# Editing a nanobody against an AbiEii/AbiGii toxin

The target is a bacterial nucleotidyl transferase of the AbiEii/AbiGii toxin family.

Target sequence: MATAFDRLADLLRALNEESVCYILFGGQAVNLHGIPRFTDDIDLFVEPTDENVERLRHALRRLWNDPAIEEIQAVDLRGDYAVIRYGTPDGFPIDLAARIGDAFRFEDVQSETLMVGTVPARVATARMLYRMKRDTMRPIDHADAADLKAKFAINDD

Starting nanobody, numbered sequentially like the target: QVQLQESGGGLVQPGGSLRLSCIASGRTSSIYEMGWFRQVPGKERTFVSGIPLGTNEQYYVNSVKGRFTISRDRAKNTVYLQMNSLKPEDTAVYYCAASFNGYVPHYWGQGTQVTVSS

Backbone model:
Amino acid sequence: MATAFDRLADLLRALNEESVCYILFGGQAVNLHGIPRFTDDIDLFVEPTDENVERLRHALRRLWNDPAIEEIQAVDLRGDYAVIRYGTPDGFPIDLAARIGDAFRFEDVQSETLMVGTVPARVATARMLYRMKRDTMRPIDHADAADLKAKFAINDD
Amino acid sequence: QVQLQESGGGLVQPGGSLRLSCIASGRTSSIYEMGWFRQVPGKERTFVSGIPLGTNEQYYVNSVKGRFTISRDRAKNTVYLQMNSLKPEDTAVYYCAASFNGYVPHYWGQGTQVTVSS
Repeated sequence: MATAFDRLADLLRALNEESVCYILFGGQAVNLHGIPRFTDDIDLFVEPTDENVERLRHALRRLWNDPAIEEIQAVDLRGDYAVIRYGTPDGFPIDLAARIGDAFRFEDVQSETLMVGTVPARVATARMLYRMKRDTMRPIDHADAADLKAKFAINDD
Repeated sequence: QVQLQESGGGLVQPGGSLRLSCIASGRTSSIYEMGWFRQVPGKERTFVSGIPLGTNEQYYVNSVKGRFTISRDRAKNTVYLQMNSLKPEDTAVYYCAASFNGYVPHYWGQGTQVTVSS
């Protein structure tokens, strides 16, 4: 049975092999920065071009034979909501975001490379995760923001 | 497109009460959650209270628990913040906020001033 770590690594490997433009964020990214989180969700910022979303669908097809993959379309990432939730056949969700409000578009997200086992991943920086989480309406995000600020000595600005 | 309009701010003595209202208009059917933030000049805007519209759960920052109550009038697309036992440290501009997906808010109101002073 694949672990949550193994599932993340397999997904990221597929994304890399198909040259998908993505940035990992959310709770999994917080874990990779050394702040422990129990999370099943995988959160990906993606560039919302037709070409990149086709590459994304190719990556997902390497992992699952699921017709719902074909419903993932770039046009739905370019709208006001700019988030798609894909429920994988393995029972965990992948949230695909291209924009969060007017605050964060794909090109605005600062990232760095971190390793998930042997798999290199583009991961939102600790400062970027802090900015994404400090202004939500969810207490768990605010706790994450506080932990990130303290651990990485992040200044507000 | 969603527009948020706050009302109900004002000047009140310590221990007093105010009730803030936030009316949402426009494409409101897609709002996932609404809530309140506040900002003291020269400081960052901070979370006060939130209400996911699907579950009607209520969230509060610790400093206001037991004193503030968030509620919703679904028919009027309105969220309220009842503020009781107000303290000078509650003085701030209060902003209504709305989110479509549980991340940072997508829309903000213009803000309403609350001043707690003798």

Nothing here was measured: every structure and every effect on binding comes from computational prediction.

## The CDR3 and CDR1 loops

Problem: Is predicted binding preserved when the nanobody's CDR3 receives Ala97Ile, Phe100Val, Pro105His and His106Arg?

Solution: No, it is predicted to fall. Neither the starting design nor this candidate has a reliable placement on the target, so contacts cannot explain the drop. The starting design remains the template, the best design so far, on which each new candidate is built.

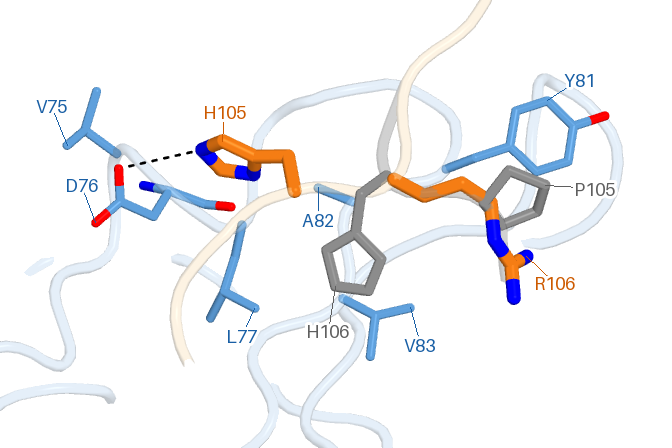
Pro105His and His106Arg near target Asp76, Tyr81 and Val83, with the old binder laid onto the new pose; old side chains are gray, new ones orange and target residues blue. Here and below, any dashes link polar atoms that lie close in one sampled model; the text follows the consensus of the predictions, so the two can differ.

Problem: Suppose Ser30Ala, Glu33Arg and Gly35Ala were introduced into CDR1, with Tyr103Phe in CDR3. What would happen to binding?

Solution: It is predicted to weaken. The edits include a charge reversal and the removal of hydroxyl groups, but with the pose still uncertain, none can be singled out. The template stays.

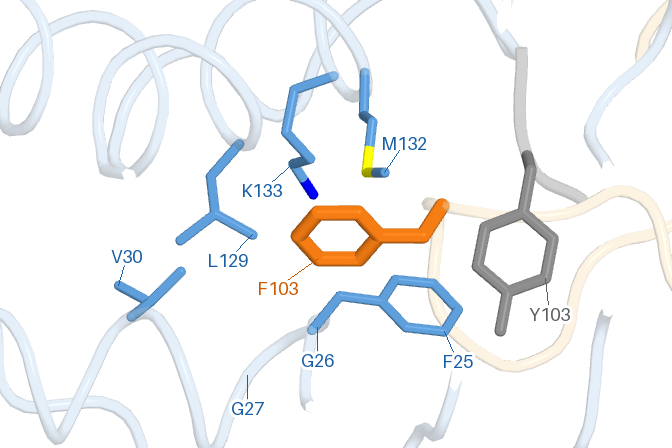
Tyr103Phe with target Phe25, Leu129 and Met132.

Problem: Does Pro105Ile, in CDR3, make this a better binder?

Solution: No, a worse one is predicted. Isoleucine frees the backbone from proline's ring and offers a branched hydrophobic side chain, but there is no trustworthy interface in which to judge either change. The edit is dropped.

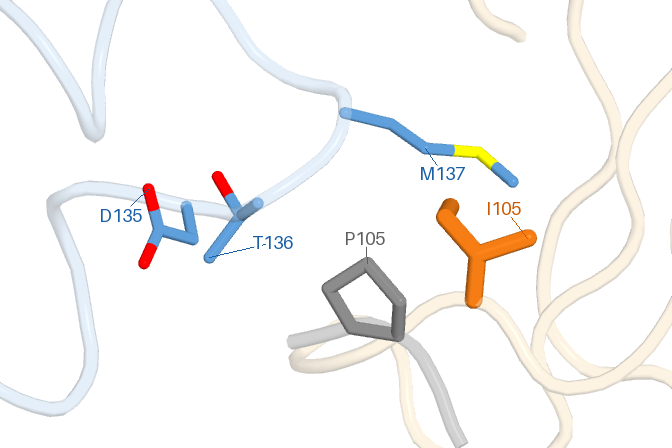
Pro105Ile with target Asp135, Thr136 and Met137.

Problem: Might the Ala98Tyr candidate be expected to bind more poorly?

Solution: Yes, poorer binding is expected. A large aromatic ring replaces a methyl group near the start of CDR3. The nanobody still finds no definite position, leaving the cause unclear, and Ala98 stays.

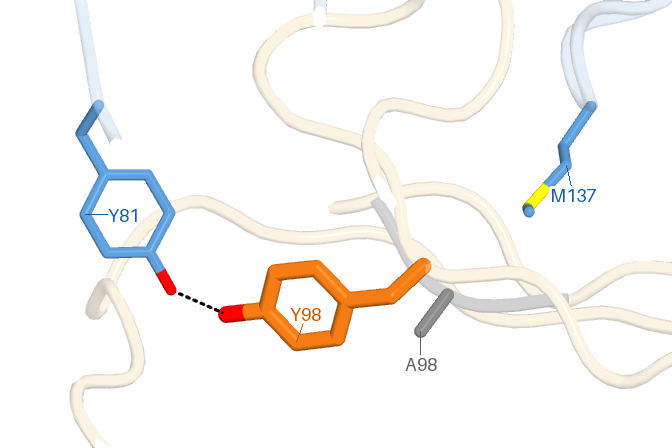
Ala98Tyr with target Tyr81 and Met137.

Problem: Is predicted binding preserved in the Gly102Lys candidate?

Solution: Preserved and improved, according to the prediction. The nanobody now has a credible pose, in which Lys102 of CDR3 forms salt bridges with target Asp41, Asp43 and Asp95. Glycine has no side chain to offer this acidic cluster, whereas lysine carries a positive charge on a long, flexible arm. That attraction probably anchors the loop and outweighs the like charge of nearby target Arg85. This candidate becomes the template.

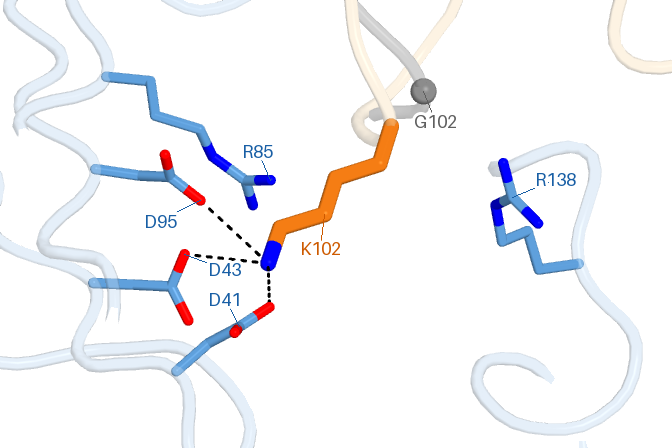
Gly102Lys with target Asp41, Asp43, Arg85 and Asp95.

## Around target Tyr81 and Met137

Problem: Suppose His106Pro were introduced into CDR3. What would happen to binding?

Solution: It is predicted to weaken greatly. In the template, His106 rests against target Tyr81 and Gly101; with proline, the whole pose becomes uncertain. Proline removes the flat imidazole ring and constrains the backbone, and either change could disturb the loop. His106 is retained.

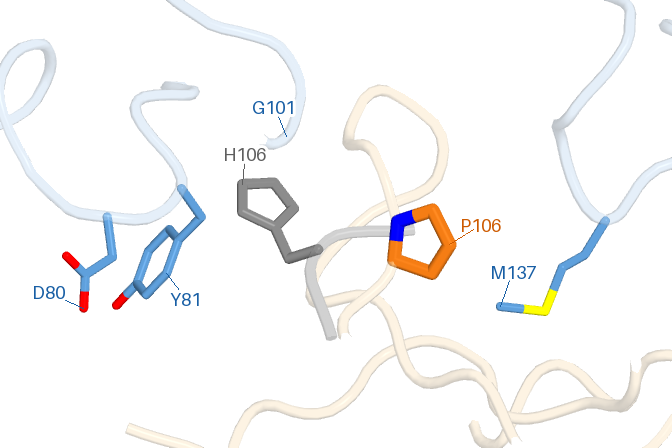
His106Pro laid onto the earlier design's pose, with target Asp80, Tyr81 and Gly101.

Problem: Does Ala97Thr, at the base of CDR3, make this a better binder?

Solution: No, it is predicted to be about the same. Both residues only graze target Met137. Elsewhere, the nanobody's Val104 trades contact with target Ile100 for target Phe104, and its Phe37 leaves target Met137. This peripheral position seems to tolerate a little extra bulk without profiting from it. The template is unchanged.

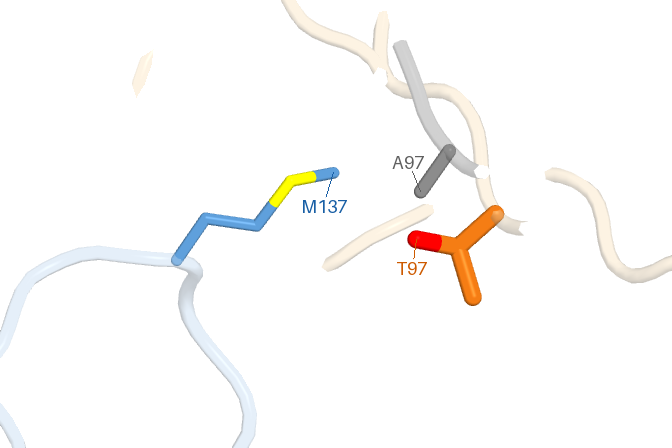
Ala97Thr with target Met137.

Problem: Might the Gly35Ser candidate, edited at the end of CDR1, be expected to bind more poorly?

Solution: Yes, much poorer binding is expected. Gly35 only brushes target Met137, yet with serine there is no dependable pose. So light a contact does not explain the loss. Glycine may leave room that the methionine or the nanobody's own loops need, and it stays.

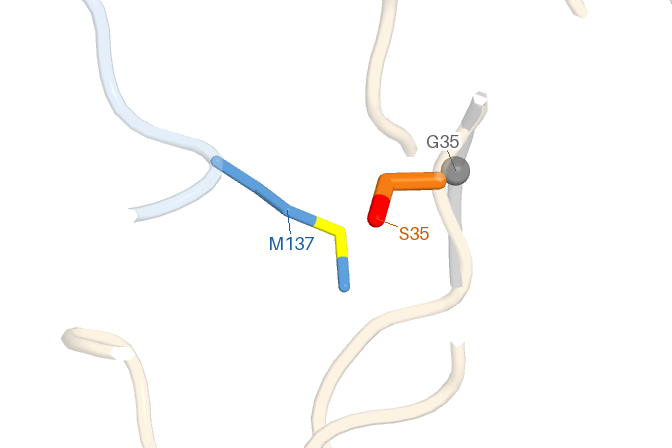
Gly35Ser laid onto the earlier design's pose, with target Met137.

Problem: Is predicted binding preserved with Leu53Trp and Gly54Asn in CDR2, plus Val104Ala and Pro105Ile in CDR3?

Solution: Preserved and greatly improved, the prediction says. Nanobody positions 53 and 54 make no consistent contact with the target before or after. Val104 lies against target Ile100, Met132 and Asp135, while the smaller Ala104 keeps only Ile100. Ile105 meets target Met137, as proline does.

Elsewhere, the nanobody's Tyr103 gains packing against target Asp43 and Ala97. Its Phe37 loses target Met137, its His106 loses target Gly101, and its Glu44 approaches the like charge of target Asp156.

One plausible reading is that a reshaped CDR3 seats Tyr103 more snugly, but no single edit can take the credit. Pro105Ile alone hurts the starting design, so its effect may depend on its surroundings. All four edits enter the template.

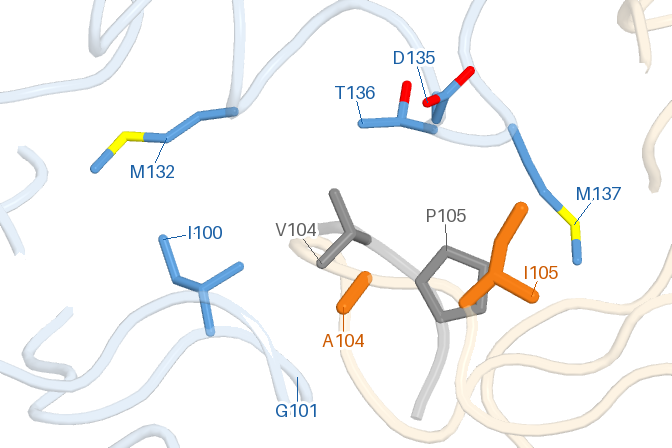
Val104Ala and Pro105Ile with target Ile100, Met132, Asp135 and Met137.

## The CDR3 tip and its flanks

Problem: Suppose Tyr103Phe were introduced on its own. What would happen to binding?

Solution: Little change is predicted. Tyr103 nestles among target Phe25, Asp43, Val83, Ala97 and Ile100, and hydrogen-bonds to Asp43. Phenylalanine gives up that bond but keeps the packing, while the nanobody's Ile105 picks up target Asp135. The ring therefore appears to matter more than the hydroxyl in this mostly hydrophobic pocket. With no clear gain, the template keeps tyrosine.

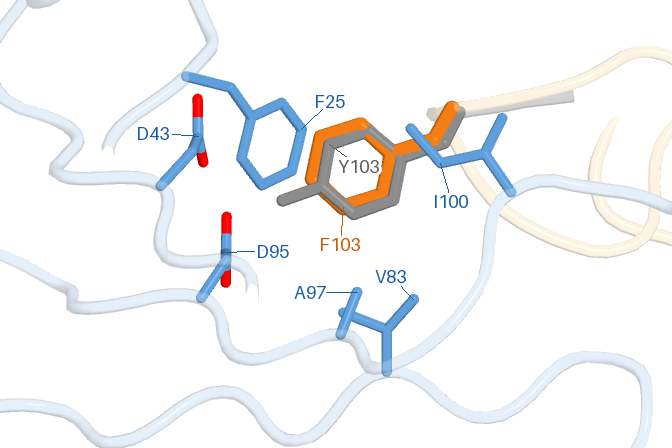
Tyr103Phe with target Phe25, Asp43, Val83, Ala97 and Ile100.

Problem: Does His106Arg make this a better binder?

Solution: No, a far worse one is predicted. Arginine lies against target Tyr81 as histidine does, but its neighbours suffer. The nanobody's Tyr107 loses both its hydrogen bond and its packing with that tyrosine, and Tyr103 loses target Ala97. Together with the proline result, this suggests that histidine's compact ring helps hold the loop in register. The edit is discarded.

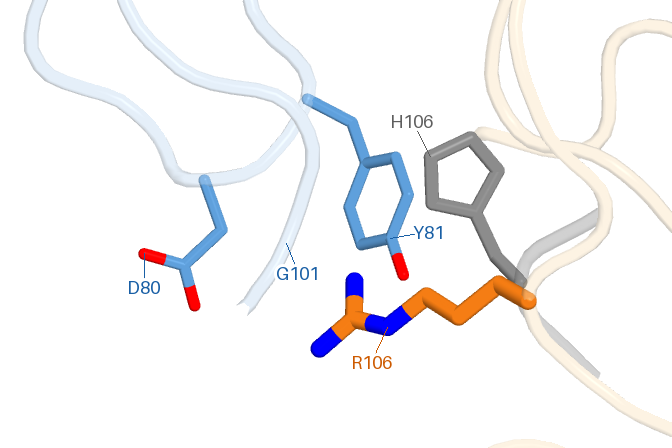
His106Arg with target Asp80, Tyr81 and Gly101.

Problem: Might the Tyr103Arg candidate be expected to bind more poorly?

Solution: Yes, far poorer binding is expected. Tyrosine fills the pocket around target Phe25, Val83 and Ile100, whereas the arginine candidate has no convincing pose. Although target Asp43 is close, the nanobody's Lys102 already pairs with it. Another positive charge is probably a poor exchange for a ring among hydrophobic side chains. Tyr103 remains.

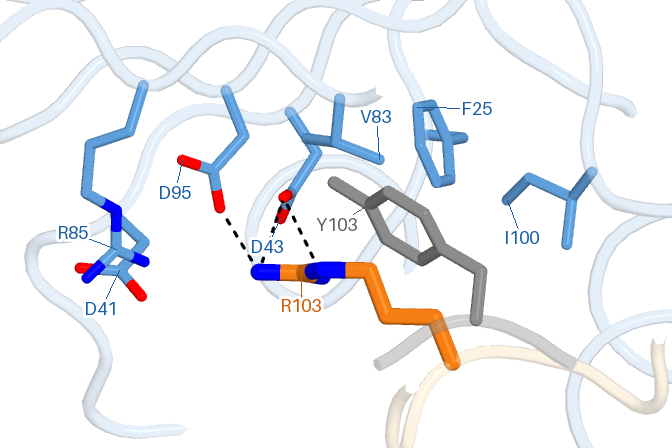
Tyr103Arg with target Phe25, Asp43, Val83 and Ile100.

## CDR1 and CDR3 side chains

Problem: Is predicted binding preserved with Ser29Phe and Glu33Ala in CDR1, plus Tyr103Phe and His106Ala in CDR3?

Solution: No, it is predicted to fall sharply. Nanobody position 29 makes no lasting contact either way. Ala33 keeps Glu33's contact with target Met137 but cannot form its salt bridge to target Arg138. The nanobody's Tyr32 and Tyr59 also let go of that arginine, while Lys102 now presses against its like charge.

Phe103 lacks tyrosine's hydrogen bond to target Asp43 and its contact with target Ala97, and Ile105 gains target Asp135. Ala106 still touches target Tyr81 and adds a backbone hydrogen bond to it, but Tyr107's hydrogen bond there disappears.

Since Tyr103Phe alone is about neutral in this template, the disruption around target Arg138 and Tyr81 is the likelier cause, though the edits cannot be separated. None is kept.

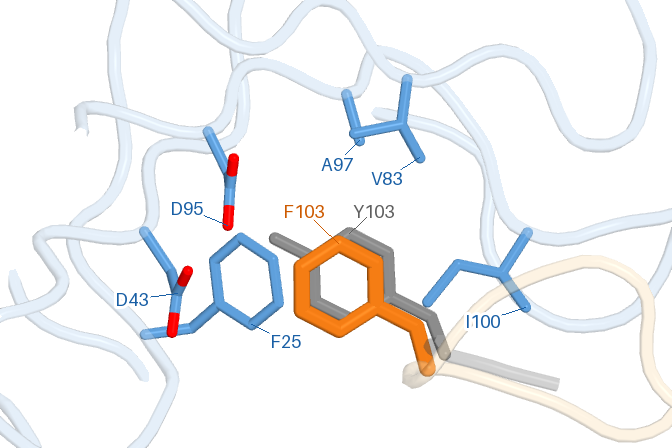
Tyr103Phe with target Phe25, Asp43, Val83 and Ile100.

Problem: Suppose Tyr32Arg and Glu33Gln were introduced into CDR1, with Phe100Asp and Tyr107Phe in CDR3. What would happen to binding?

Solution: A severe weakening is predicted. In the template, Tyr32 and Glu33 hold target Arg138 by a hydrogen bond and a salt bridge. Phe100 and Tyr107 lean on target Tyr81, with Tyr107 also hydrogen-bonding to it. The candidate cannot be placed with confidence. It swaps a negative charge for a positive one near the arginine and removes a ring and a hydroxyl near the tyrosine, any of which could contribute. The template stands.

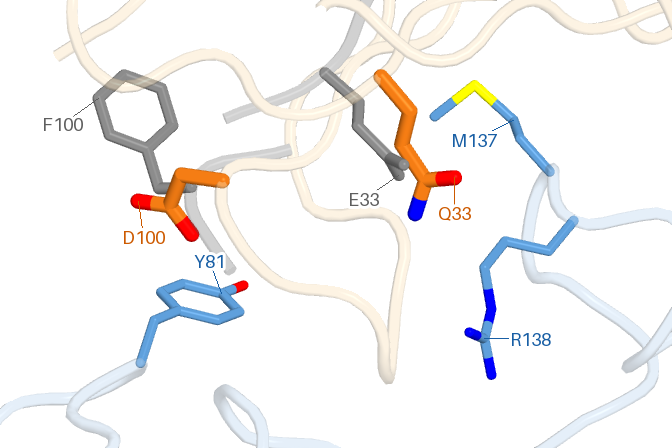
Glu33Gln and Phe100Asp with target Tyr81, Met137 and Arg138.

Problem: Does Phe100Glu make this a better binder?

Solution: No, it is predicted to be much worse. Phe100 packs against target Tyr81, which glutamate hardly reaches. The nanobody's Tyr59, Tyr103 and Ala104 also lose target Arg138, Ala97 and Ile100, respectively, while Lys102 moves against Arg138. This single edit suggests that the ring supports the wider interface in a way that a flexible, charged side chain cannot. Phe100 stays.

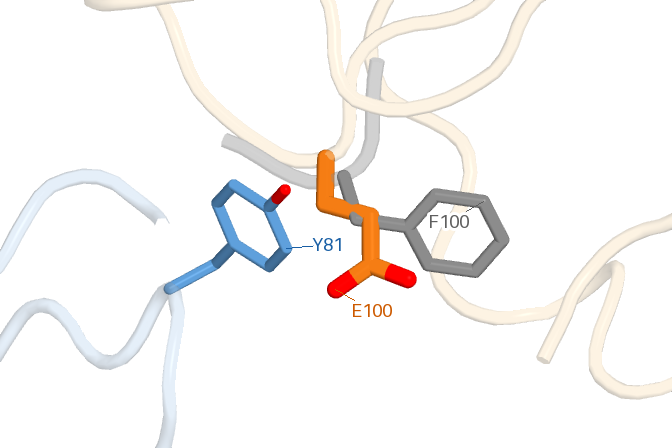
Phe100Glu with target Tyr81.

Problem: Might a candidate with Glu33Trp in CDR1 and Phe100Met, Tyr103Ser and Tyr107Val in CDR3 be expected to bind more poorly?

Solution: Yes, it is expected to bind far more poorly. No reliable pose survives. The edits remove the nanobody's salt bridge partner for target Arg138, its rings beside target Tyr81 and the ring in the hydrophobic pocket. Each loss is a plausible cause, but their shares are unknown. The template is retained.

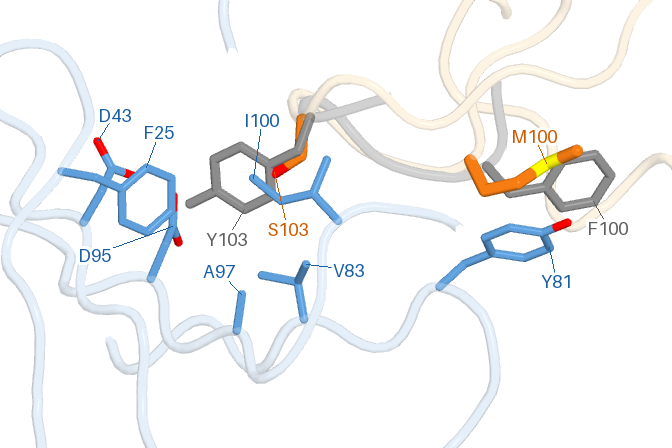
Tyr103Ser and Phe100Met with target Phe25, Tyr81, Val83 and Ile100.

Problem: Is predicted binding preserved in the Tyr103Trp candidate?

Solution: No, a large reduction is predicted. Tryptophan keeps all of tyrosine's packing partners and adds target Asp95. It lacks the hydrogen bond to target Asp43, but so does the tolerated phenylalanine. More telling, the nanobody's Asn101 loses its hydrogen bond to the backbone of target Tyr81. The larger ring may displace the loop or crowd the aspartates that hold Lys102. The edit is not adopted.

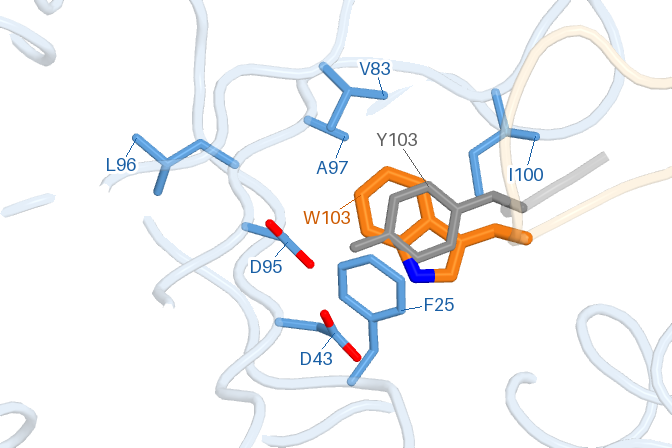
Tyr103Trp with target Phe25, Asp43, Val83, Asp95 and Ile100.

## The whole interface

The best design carries Leu53Trp, Gly54Asn, Gly102Lys, Val104Ala and Pro105Ile. It is predicted to bind far better than the starting nanobody, and its modelled interface is moderately confident.

Final sequence: QVQLQESGGGLVQPGGSLRLSCIASGRTSSIYEMGWFRQVPGKERTFVSGIPWNTNEQYYVNSVKGRFTISRDRAKNTVYLQMNSLKPEDTAVYYCAASFNKYAIHYWGQGTQVTVSS

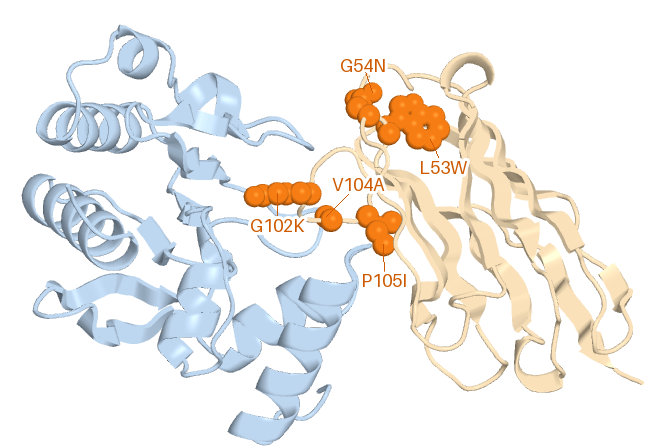
The final complex, with the target pale blue, the binder pale orange and side chains that differ from the start as orange spheres.

The predictions favor a CDR3 that places a positive charge beside a ring. Lysine at nanobody position 102 meets target Asp41, Asp43 and Asp95. Tyrosine or phenylalanine at 103 fills the neighbouring pocket of target Phe25, Val83, Ala97 and Ile100.

Around target Tyr81, they favor keeping the nanobody's Phe100 and His106, along with the hydrogen bonds from Asn101 and Tyr107. Target Met137, Arg138 and Pro139 form another patch, met by the nanobody's acidic Glu33, aromatic Tyr32, Phe47 and Tyr59, and hydrophobic Ile105. Evidence for these last positions comes from modelled contacts and grouped edits, and Trp53, Asn54, Ala104 and Ile105 are supported only as a set.

In the nanobody, the predictions argue against arginine or tryptophan at 103, glutamate at 100, proline or arginine at 106, and even a side chain as small as serine in place of Gly35.